Reading a nanobody interface with phosphoenolpyruvate–glycerone phosphotransferase

The surface this nanobody covers on its target, a phosphoenolpyruvate–glycerone phosphotransferase from Staphylococcaceae, is mostly helical. Methionine and leucine side chains lie among acidic ones, with loops and a stretch of strand alongside. Every structure and every effect on binding described here comes from computation, not from experiment.

Target sequence: MTNIVIISHSKEIAEGTKALLNQMAGDVNVIVQGGVDGKIGTSYDHIQELINELTDDALCFYDIGSAEMNLDLAIEMYEGDQRIEKVQAPIVEGSFTAAVQLSVGSSIEQTLGELNKTFG

Starting binder sequence: EVQLVESGGRLVRTGGSLRLSCAASGFTSSIKNVGWFRQAPGKEREVVAAVDFDTNDIWHADFVKGRFTISRDNAKNTVYLQMNSLKPEDTAVYYCAAWLKDSSVSGRASNAYWGQGTQVTVSS

This is the structural model for those sequences.
Amino acid sequence: MTNIVIISHSKEIAEGTKALLNQMAGDVNVIVQGGVDGKIGTSYDHIQELINELTDDALCFYDIGSAEMNLDLAIEMYEGDQRIEKVQAPIVEGSFTAAVQLSVGSSIEQTLGELNKTFG
Amino acid sequence: EVQLVESGGRLVRTGGSLRLSCAASGFTSSIKNVGWFRQAPGKEREVVAAVDFDTNDIWHADFVKGRFTISRDNAKNTVYLQMNSLKPEDTAVYYCAAWLKDSSVSGRASNAYWGQGTQVTVSS
């Protein structure tokens, strides 16, 4: 099953988004990375580790500033076989839309199509 | 499209300093961020530092913190890497890469444009 990846400056935002998606969309894989050592920020090293450990394709959502930059760096350095897609949609509403699509068995292509239709 | 040209790489002694330049030309108004990378012979390429052009947020790898500083000159479309306290393990080809703004909801996994690289050699 395609992973939903949430990258945020805030651990609380990342974890809260995961909790929302799990409660509302059920059996979806949500992986989060938020904050650095209990503070606001993003960690390239942690994002790289997250991406390198993926065993399925991923749709990646991010909030602001260095979250996107560090995600871009990690994706550029990625040498695995999974399809990693950065999604330019609101982190909560966009990831929820993706979770709903994946929960009903949509492919990554169908899910990206819905995201483009809704947020494009 | 964007072209990137690195310059400033040369031979320096351990403990020395060096400043690399990454000059961008072409459609530079669409640059979202620029990163410095390096690759030593027989090793994997690694990210050294990056700057976000919209927020001016910067990031440095832990192995260079306190020694290397990324900066930019908006008027010249140039990004710099100031390298201090150089060590033999800093010997590598240094590359810059640029990511462009993308108006689509789903971007490509990588949209980076790469320079040709500049050789830095640190002797003991």
């Amino acid at each position: 099953m395609t992973n939903i990846v949430i990258i945020s400056h805030s651990k609380e935002i990342a974890e809260g988004t995961k909790a929302l998606l799990n409660q509302m969309a059920g059996d979806v894989n949500v992986i989060v990375q938020g904050g650095v050592d209990g503070k606001i920020g993003t960690s390239y090293d942690h994002i790289q580790e997250l991406i390198n450990e993926l065993t399925d394709d991923a749709l990646c959502f991010y909030d602001i500033g260095s979250a996107e930059m560090n995600l871009d760096l990690a994706i550029e350095m990625y040498e695995g076989d999974q399809r990693i897609e950065k999604v330019q949609a609101p982190i909560v509403e966009g990831s929820f839309t993706a979770a709903v699509q994946l929960s009903v068995g949509s492919s990554i292509e169908q899910t990206l199509g819905e995201l483009n239709k809704t947020f494009g | 499209e964007v072209q990137l040209v690195e310059s400033g790489g040369r031979l320096v002694r351990t403990g020395g300093s060096l400043r690399l330049s990454c000059a961008a030309s072409g459609f530079t108004s669409s640059i979202k961020n620029v990163g410095w990378f390096r690759q030593a012979p027989g090793k994997e390429r690694e990210v050294v530092a990056a700057v976000d052009f919209d927020t001016n947020d910067i990031w440095h790898a832990d192995f260079v913190k306190g020694r290397f500083t990324i900066s930019r000159d908006n008027a010249k479309n140039t990004v710099y890497l100031q390298m201090n306290s150089l060590k033999p393990e800093d010997t590598a080809v240094y590359y810059c890469a640029a990511w462009l703004k993308d108006s689509s909801v789903s971007g490509r996994a990588s949209n980076a444009y790469w320079g040709q690289g500049t050789q830095v050699t640190v002797s003991s």

Residues are numbered sequentially along each chain, not by an antibody scheme. Each step edits the reference, meaning the best design so far, and is compared with it. The starting binder is the first reference.

Is a variant with W99N and A109G expected to keep, gain or lose binding to the target? It is likely to lose binding. Both positions are in the binder's CDR3, where Trp99 rests against target Asp72, Leu73 and Glu76, while Ala109 only grazes target Ile75. The variant cannot be placed reliably on the target, so its contacts are unknown. Losing the large ring is the more obvious suspect, but this pair does not separate the two edits.

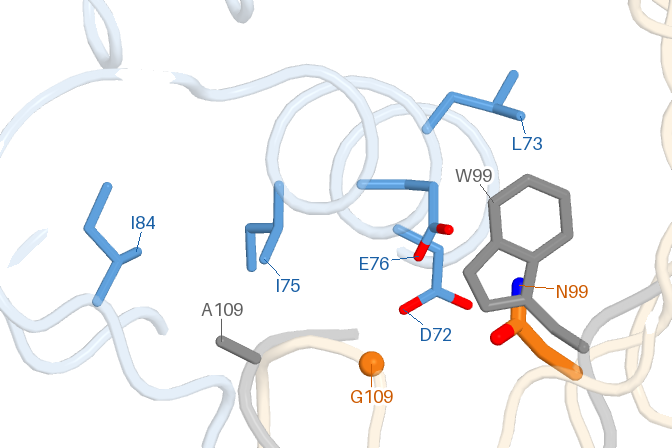
W99N and A109G near target Asp72, Leu73, Ile75, Glu76 and Ile84, with old side chains gray, new ones orange and target residues blue. In every panel, a dashed line is a polar contact in that particular model; the text counts only contacts that most of the models share.

How would binding shift if the binder took on W99N alone? It would likely weaken. Again no dependable model of the complex emerges, so this edit is enough to do harm. A small, polar asparagine presumably cannot cover the stretch of target helix that the broad tryptophan ring spans.

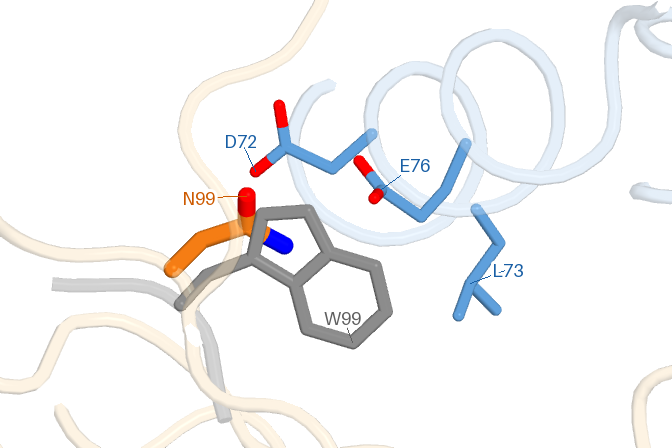
W99N beside target Asp72, Leu73 and Glu76.

What impact does A50I have on binding strength? Predicted strength decreases. Binder Ala50, in CDR2, sets its methyl group against target Met69 and Leu73. Isoleucine would suit those hydrophobic neighbours chemically, yet the variant has no trustworthy bound arrangement. A reasonable inference is that there is too little room for a larger, branched side chain.

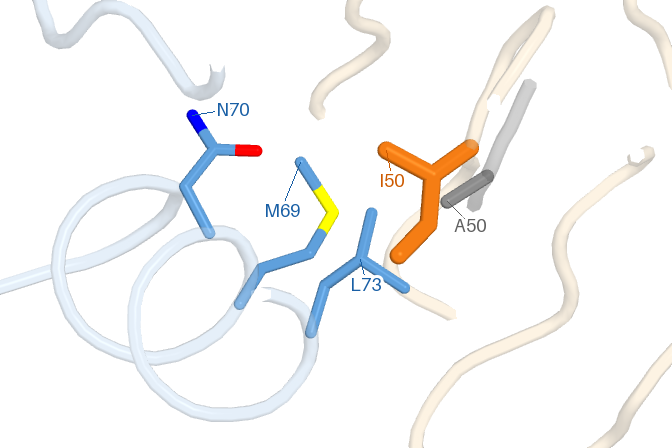
A50I with target Met69, Asn70 and Leu73.

Would you expect V105P to destabilise the complex? No, its stability likely stays about the same, and the edit is not adopted. In CDR3, binder Val105 forms a main-chain hydrogen bond with the backbone of target Gln88 and leans on target Leu115, Asn116 and Phe119. Proline, which has no backbone amide hydrogen, merely brushes target Val87, and binder Ser104 also loses its hydrogen bond to target Gln88. The contacts do not explain why these losses cost so little.

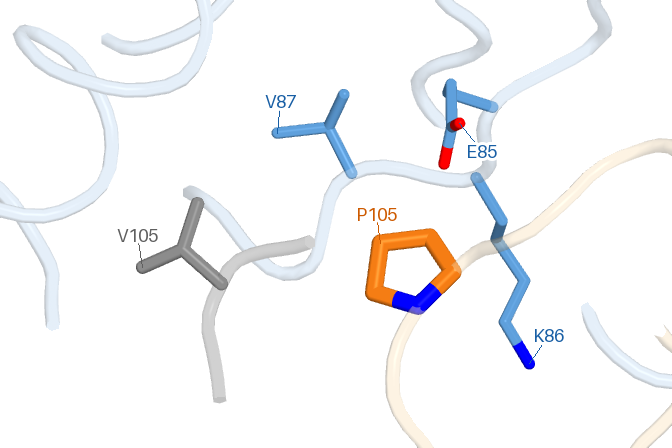
V105P near target Glu85, Lys86 and Val87, with the old binder laid onto the new pose.

Should the D57F variant keep, gain or lose binding? It is likely to keep about the same binding, so the reference stands. Binder Asp57, in CDR2, makes only glancing contact with target Gly65, Ser66 and Met69 in this model. Phenylalanine settles against target Ser66, and binder Ala112 picks up contact with target Glu76, without an evident net benefit.

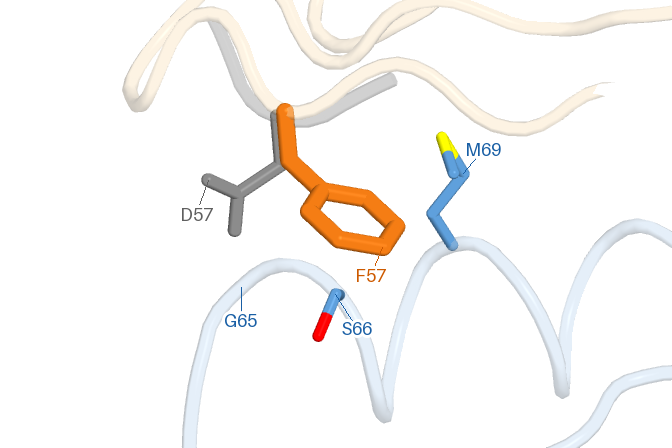
D57F alongside target Gly65, Ser66 and Met69.

How would binding respond to A50I together with V105L? It would probably weaken greatly. The reference has Ala50 against target Met69 and Leu73, and Val105 against target Leu115, Asn116 and Phe119, but the variant's placement is too uncertain to trace contacts. The drop exceeds that for A50I alone, suggesting that leucine adds a penalty in this combination, although V105L is not tested by itself.

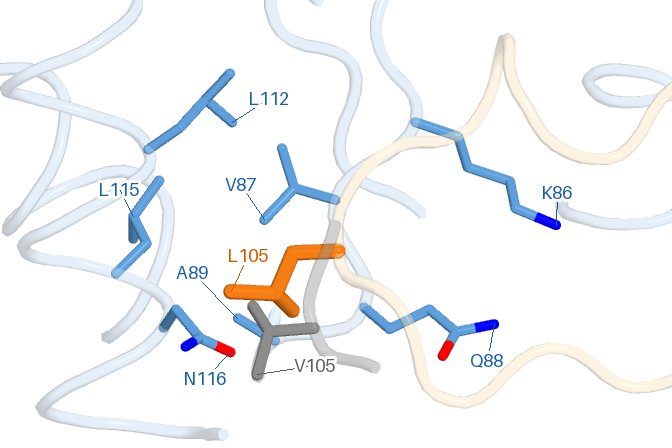
V105L among target Lys86, Val87, Gln88, Ala89, Leu112, Leu115 and Asn116.

What does A50Y do to binding strength? Computed strength falls sharply. The binder's small contact with target Met69 and Leu73 is exchanged for a bulky phenol ring, and no credible bound structure results. As with isoleucine, crowding against the target helix is a plausible cause.

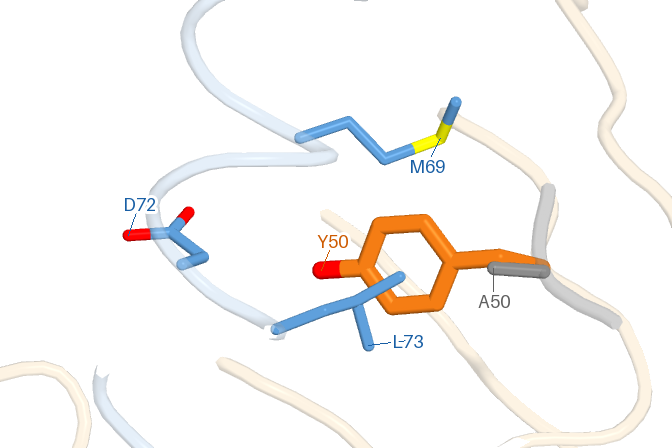
A50Y next to target Met69, Asp72 and Leu73.

Would V51I be expected to destabilise the complex? No, the complex is likely stabilised, and V51I is carried forward into the reference. This CDR2 residue only skims target Met69, whether it is valine or isoleucine, so its contacts do not account for the gain. The extra carbon may adjust packing within the binder and so the position of the loop.

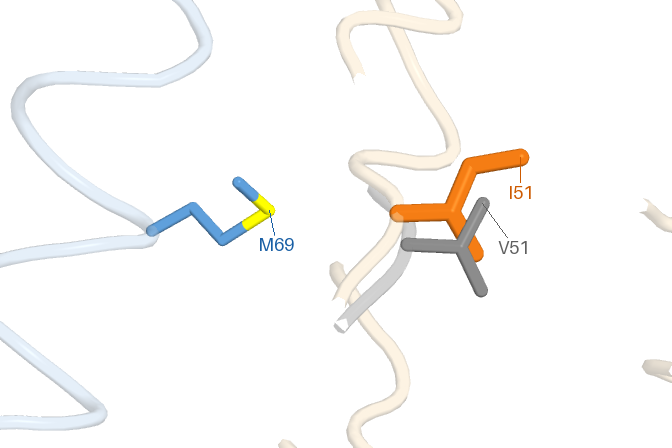
V51I and target Met69.

With A50F and I58V, is the binder expected to keep, gain or lose binding? It is likely to lose a great deal. Before these CDR2 edits, Ala50 fits against target Met69 and Leu73, while binder Ile58 scarcely reaches Met69. Afterwards the binder cannot be positioned with confidence. Another large residue at position 50 fits the crowding explanation, though a contribution from I58V cannot be excluded.

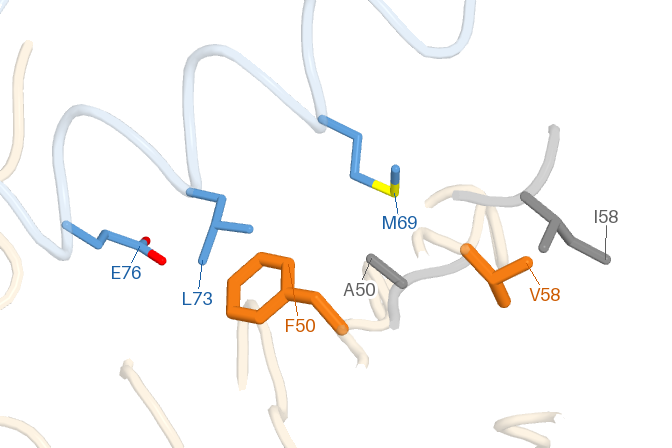
A50F and I58V with target Met69, Leu73 and Glu76.

How would binding shift with D57N? It would likely weaken markedly. In the current reference, binder Asp57 lies against target Ser66 and hydrogen-bonds to its backbone. Asparagine only grazes target His9, Ser66 and Met69, and a new hydrogen bond from binder Ser110 to target Glu76 does not compensate. Since the two side chains are similar in size, the carboxylate appears to matter here. Phenylalanine may have been tolerated earlier because Asp57 in the starting model had no such bond to lose.

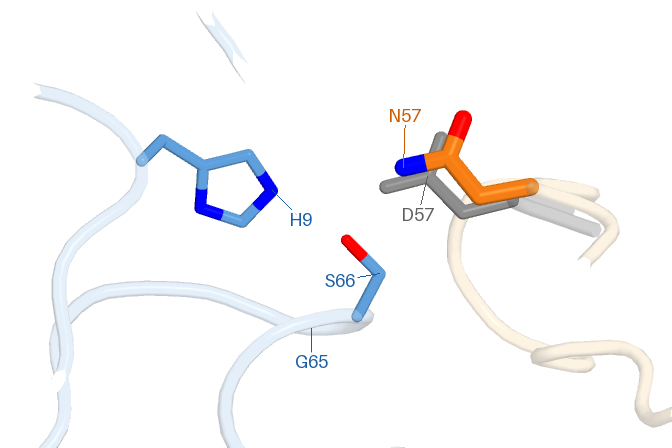
D57N near target His9, Gly65 and Ser66.

What is the impact of W59Y on binding strength? Predicted strength increases, and W59Y joins V51I in the reference. Both aromatic residues at this CDR2 position rest on target Tyr44, but tyrosine also hydrogen-bonds to target Asp45. Binder Asp52 gains contact with target Met69 as well. A smaller ring with a polar tip may fit this spot better, although the bond to Asp45 comes and goes between models.

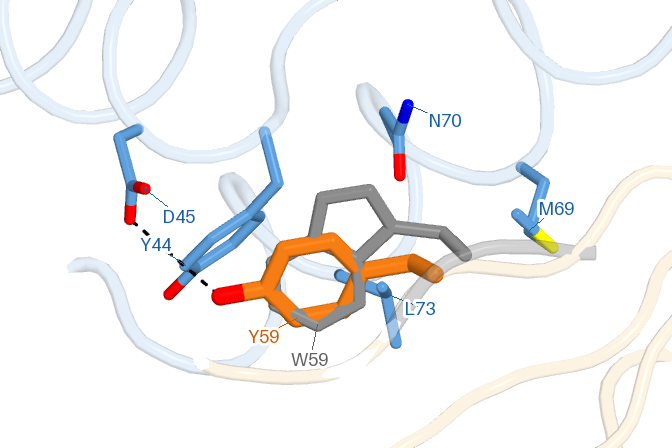
W59Y amid target Tyr44, Asp45, Met69, Asn70 and Leu73.

Would you expect D57E with D102L to destabilise the complex? No, it is likely stabilised, and both edits enter the reference. Binder Glu57 keeps the charge and the hydrogen bonds to target Ser66, and its longer side chain also touches and hydrogen-bonds to target His9. In CDR3, Asp102 had a backbone hydrogen bond with target Gln88, whereas Leu102 lies against target Lys86 and Gln88, whose side chains offer nonpolar stems. Elsewhere, binder Lys32 loses a salt bridge with target Asp72 but also escapes the like charge of target Lys86. Either edit, or both, could supply the gain.

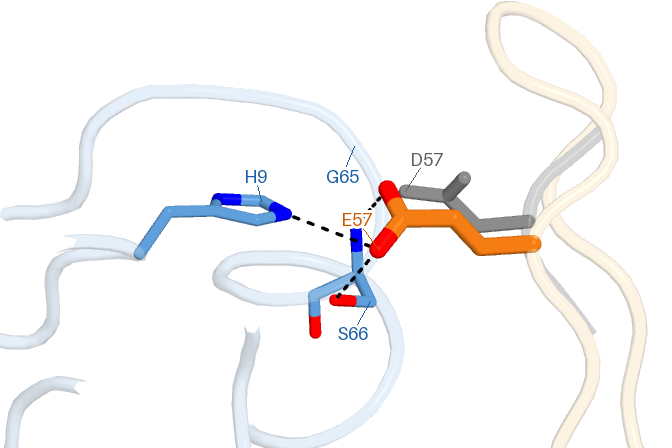
D57E beside target His9, Gly65 and Ser66.

Is the W99F variant expected to keep, gain or lose binding? It is likely to keep it at about the same level, and the reference retains tryptophan. Phenylalanine covers the same target residues, Asp72, Leu73 and Glu76, although the salt bridge from binder Arg45 to Glu76 disappears. Set beside W99N, this suggests that the position needs a broad aromatic face more than tryptophan specifically.

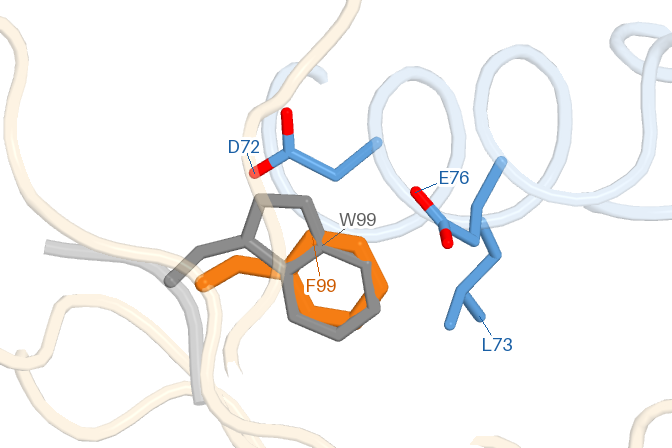
W99F with target Asp72, Leu73 and Glu76.

How would binding change if the binder took on A50Y and S106G? It would probably become much weaker. This time Tyr50 is modelled against target Met69 and Leu73, like alanine, and adds a hydrogen bond to target Glu76. However, binder Lys32, Asn33 and Phe37 lose their packing against target Glu68, Met69 and Glu76 respectively, as though the ring props the surfaces apart. In CDR3, residue 106 only brushes the target around Glu85 to Val87, whether serine or glycine. The earlier result for A50Y alone makes tyrosine the likelier cause.

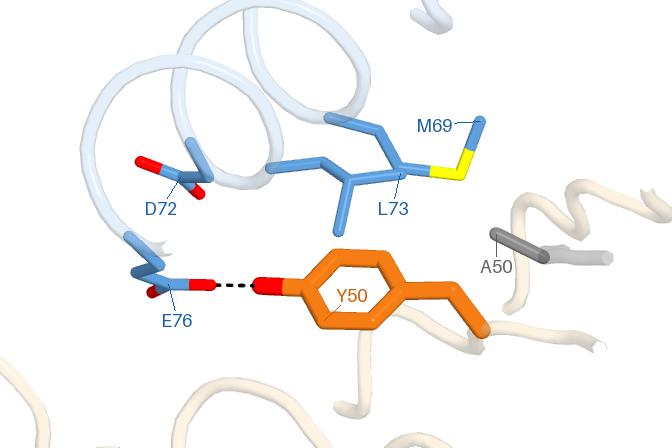
A50Y among target Met69, Asp72, Leu73 and Glu76.

What effect do Y59R and G107R have on binding strength? It is predicted to drop steeply. In the reference, binder Tyr59 rests on target Tyr44, and Gly107 in CDR3 shares a backbone hydrogen bond with target Lys86. The variant yields no reliable complex. Arginine could forfeit the aromatic packing at the first site, or bring bulk and positive charge too near the lysine at the second, and this step cannot tell them apart.

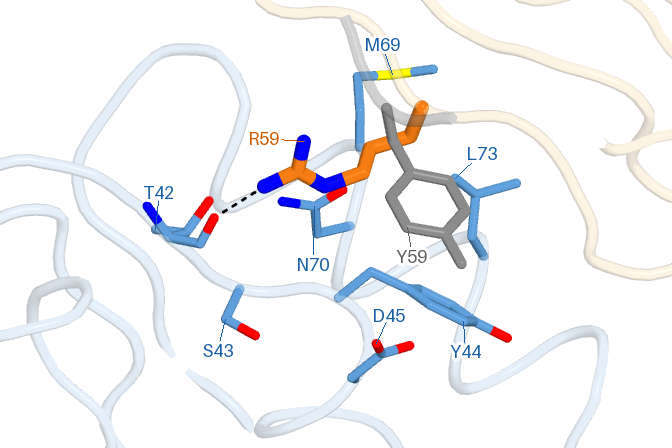
Y59R near target Thr42, Ser43, Tyr44, Asp45, Met69, Asn70 and Leu73.

Should D52G be expected to destabilise the complex? Yes, the complex is likely destabilised. Binder Asp52, in CDR2, nestles against target Gly65 and Met69, while glycine retains only a faint touch on Met69. Removing the side chain probably leaves a gap and may also make the loop more flexible.

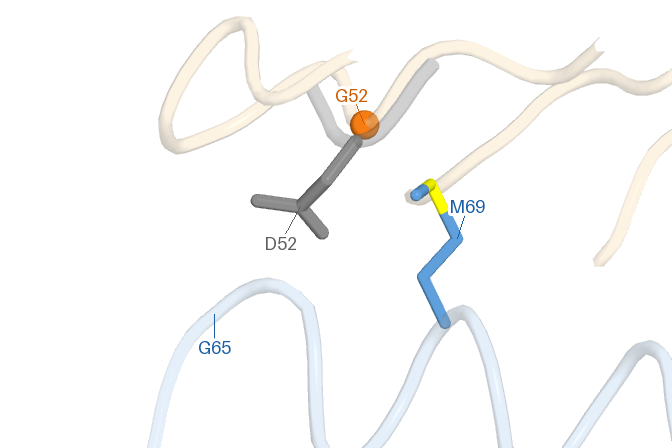
D52G with target Gly65 and Met69.

Would the N33Y variant keep, gain or lose binding? It is likely to lose heavily. Binder Asn33, in CDR1, contacts target Met69 and hydrogen-bonds to target Asp72. Tyrosine does both and also presses against Asp72. Elsewhere, though, binder Phe37 loses its packing and Arg45 its salt bridge with target Glu76, and binder Asp52 no longer rests on target Gly65. The larger ring seems to preserve its own contacts at the expense of the wider fit.

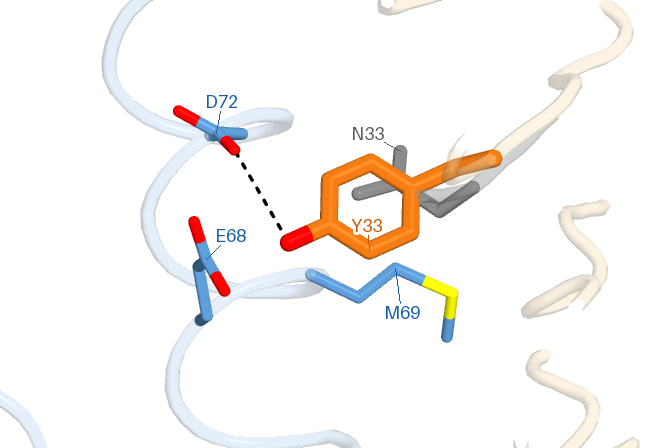
N33Y alongside target Glu68, Met69 and Asp72.

The best design in the series carries V51I, D57E, W59Y and D102L. It is predicted to bind far better than the starting binder, and its interface is modelled with confidence.

Final binder sequence: EVQLVESGGRLVRTGGSLRLSCAASGFTSSIKNVGWFRQAPGKEREVVAAIDFDTNEIYHADFVKGRFTISRDNAKNTVYLQMNSLKPEDTAVYYCAAWLKLSSVSGRASNAYWGQGTQVTVSS

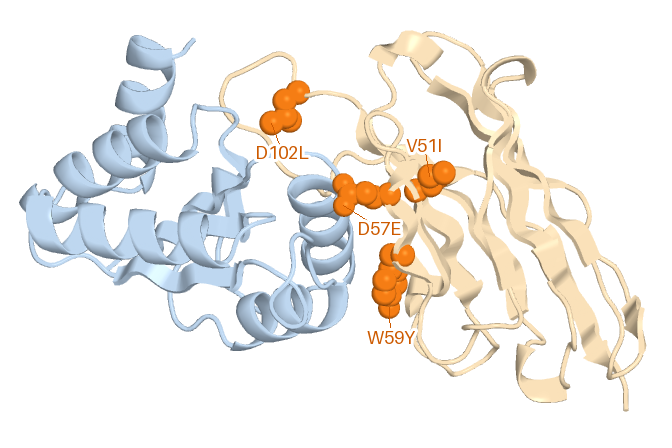
The whole final complex, with the target pale blue, the binder pale orange and side chains that differ from the start as orange spheres.

The predictions favor a binder that lies close against the target helix bearing Met69, Asp72, Leu73 and Glu76. On the binder, that means a small alanine at 50, a compact hydrogen-bonding asparagine at 33 and an aromatic ring, tryptophan or phenylalanine, at 99. Framework residues Phe37, Arg45, Val47 and Trp114 also meet this helix, though no step tests them.

In CDR2, the predictions favor isoleucine at 51, aspartate over glycine at 52, an acidic side chain at 57 facing target His9 and Ser66, and tyrosine at 59 against target Tyr44. CDR3 holds target Gln88 and Lys86 through the backbones of Val105 and Gly107, although proline is tolerated at 105. Binder Glu57 and Leu102 are supported only as a pair.

The edits to avoid, by these predictions, are added bulk at binder positions 50 and 33, asparagine at 57 or 99, glycine at 52, and paired arginines at 59 and 107. On this surface, an extra local contact appears to be worth little if it disturbs the close fit around it.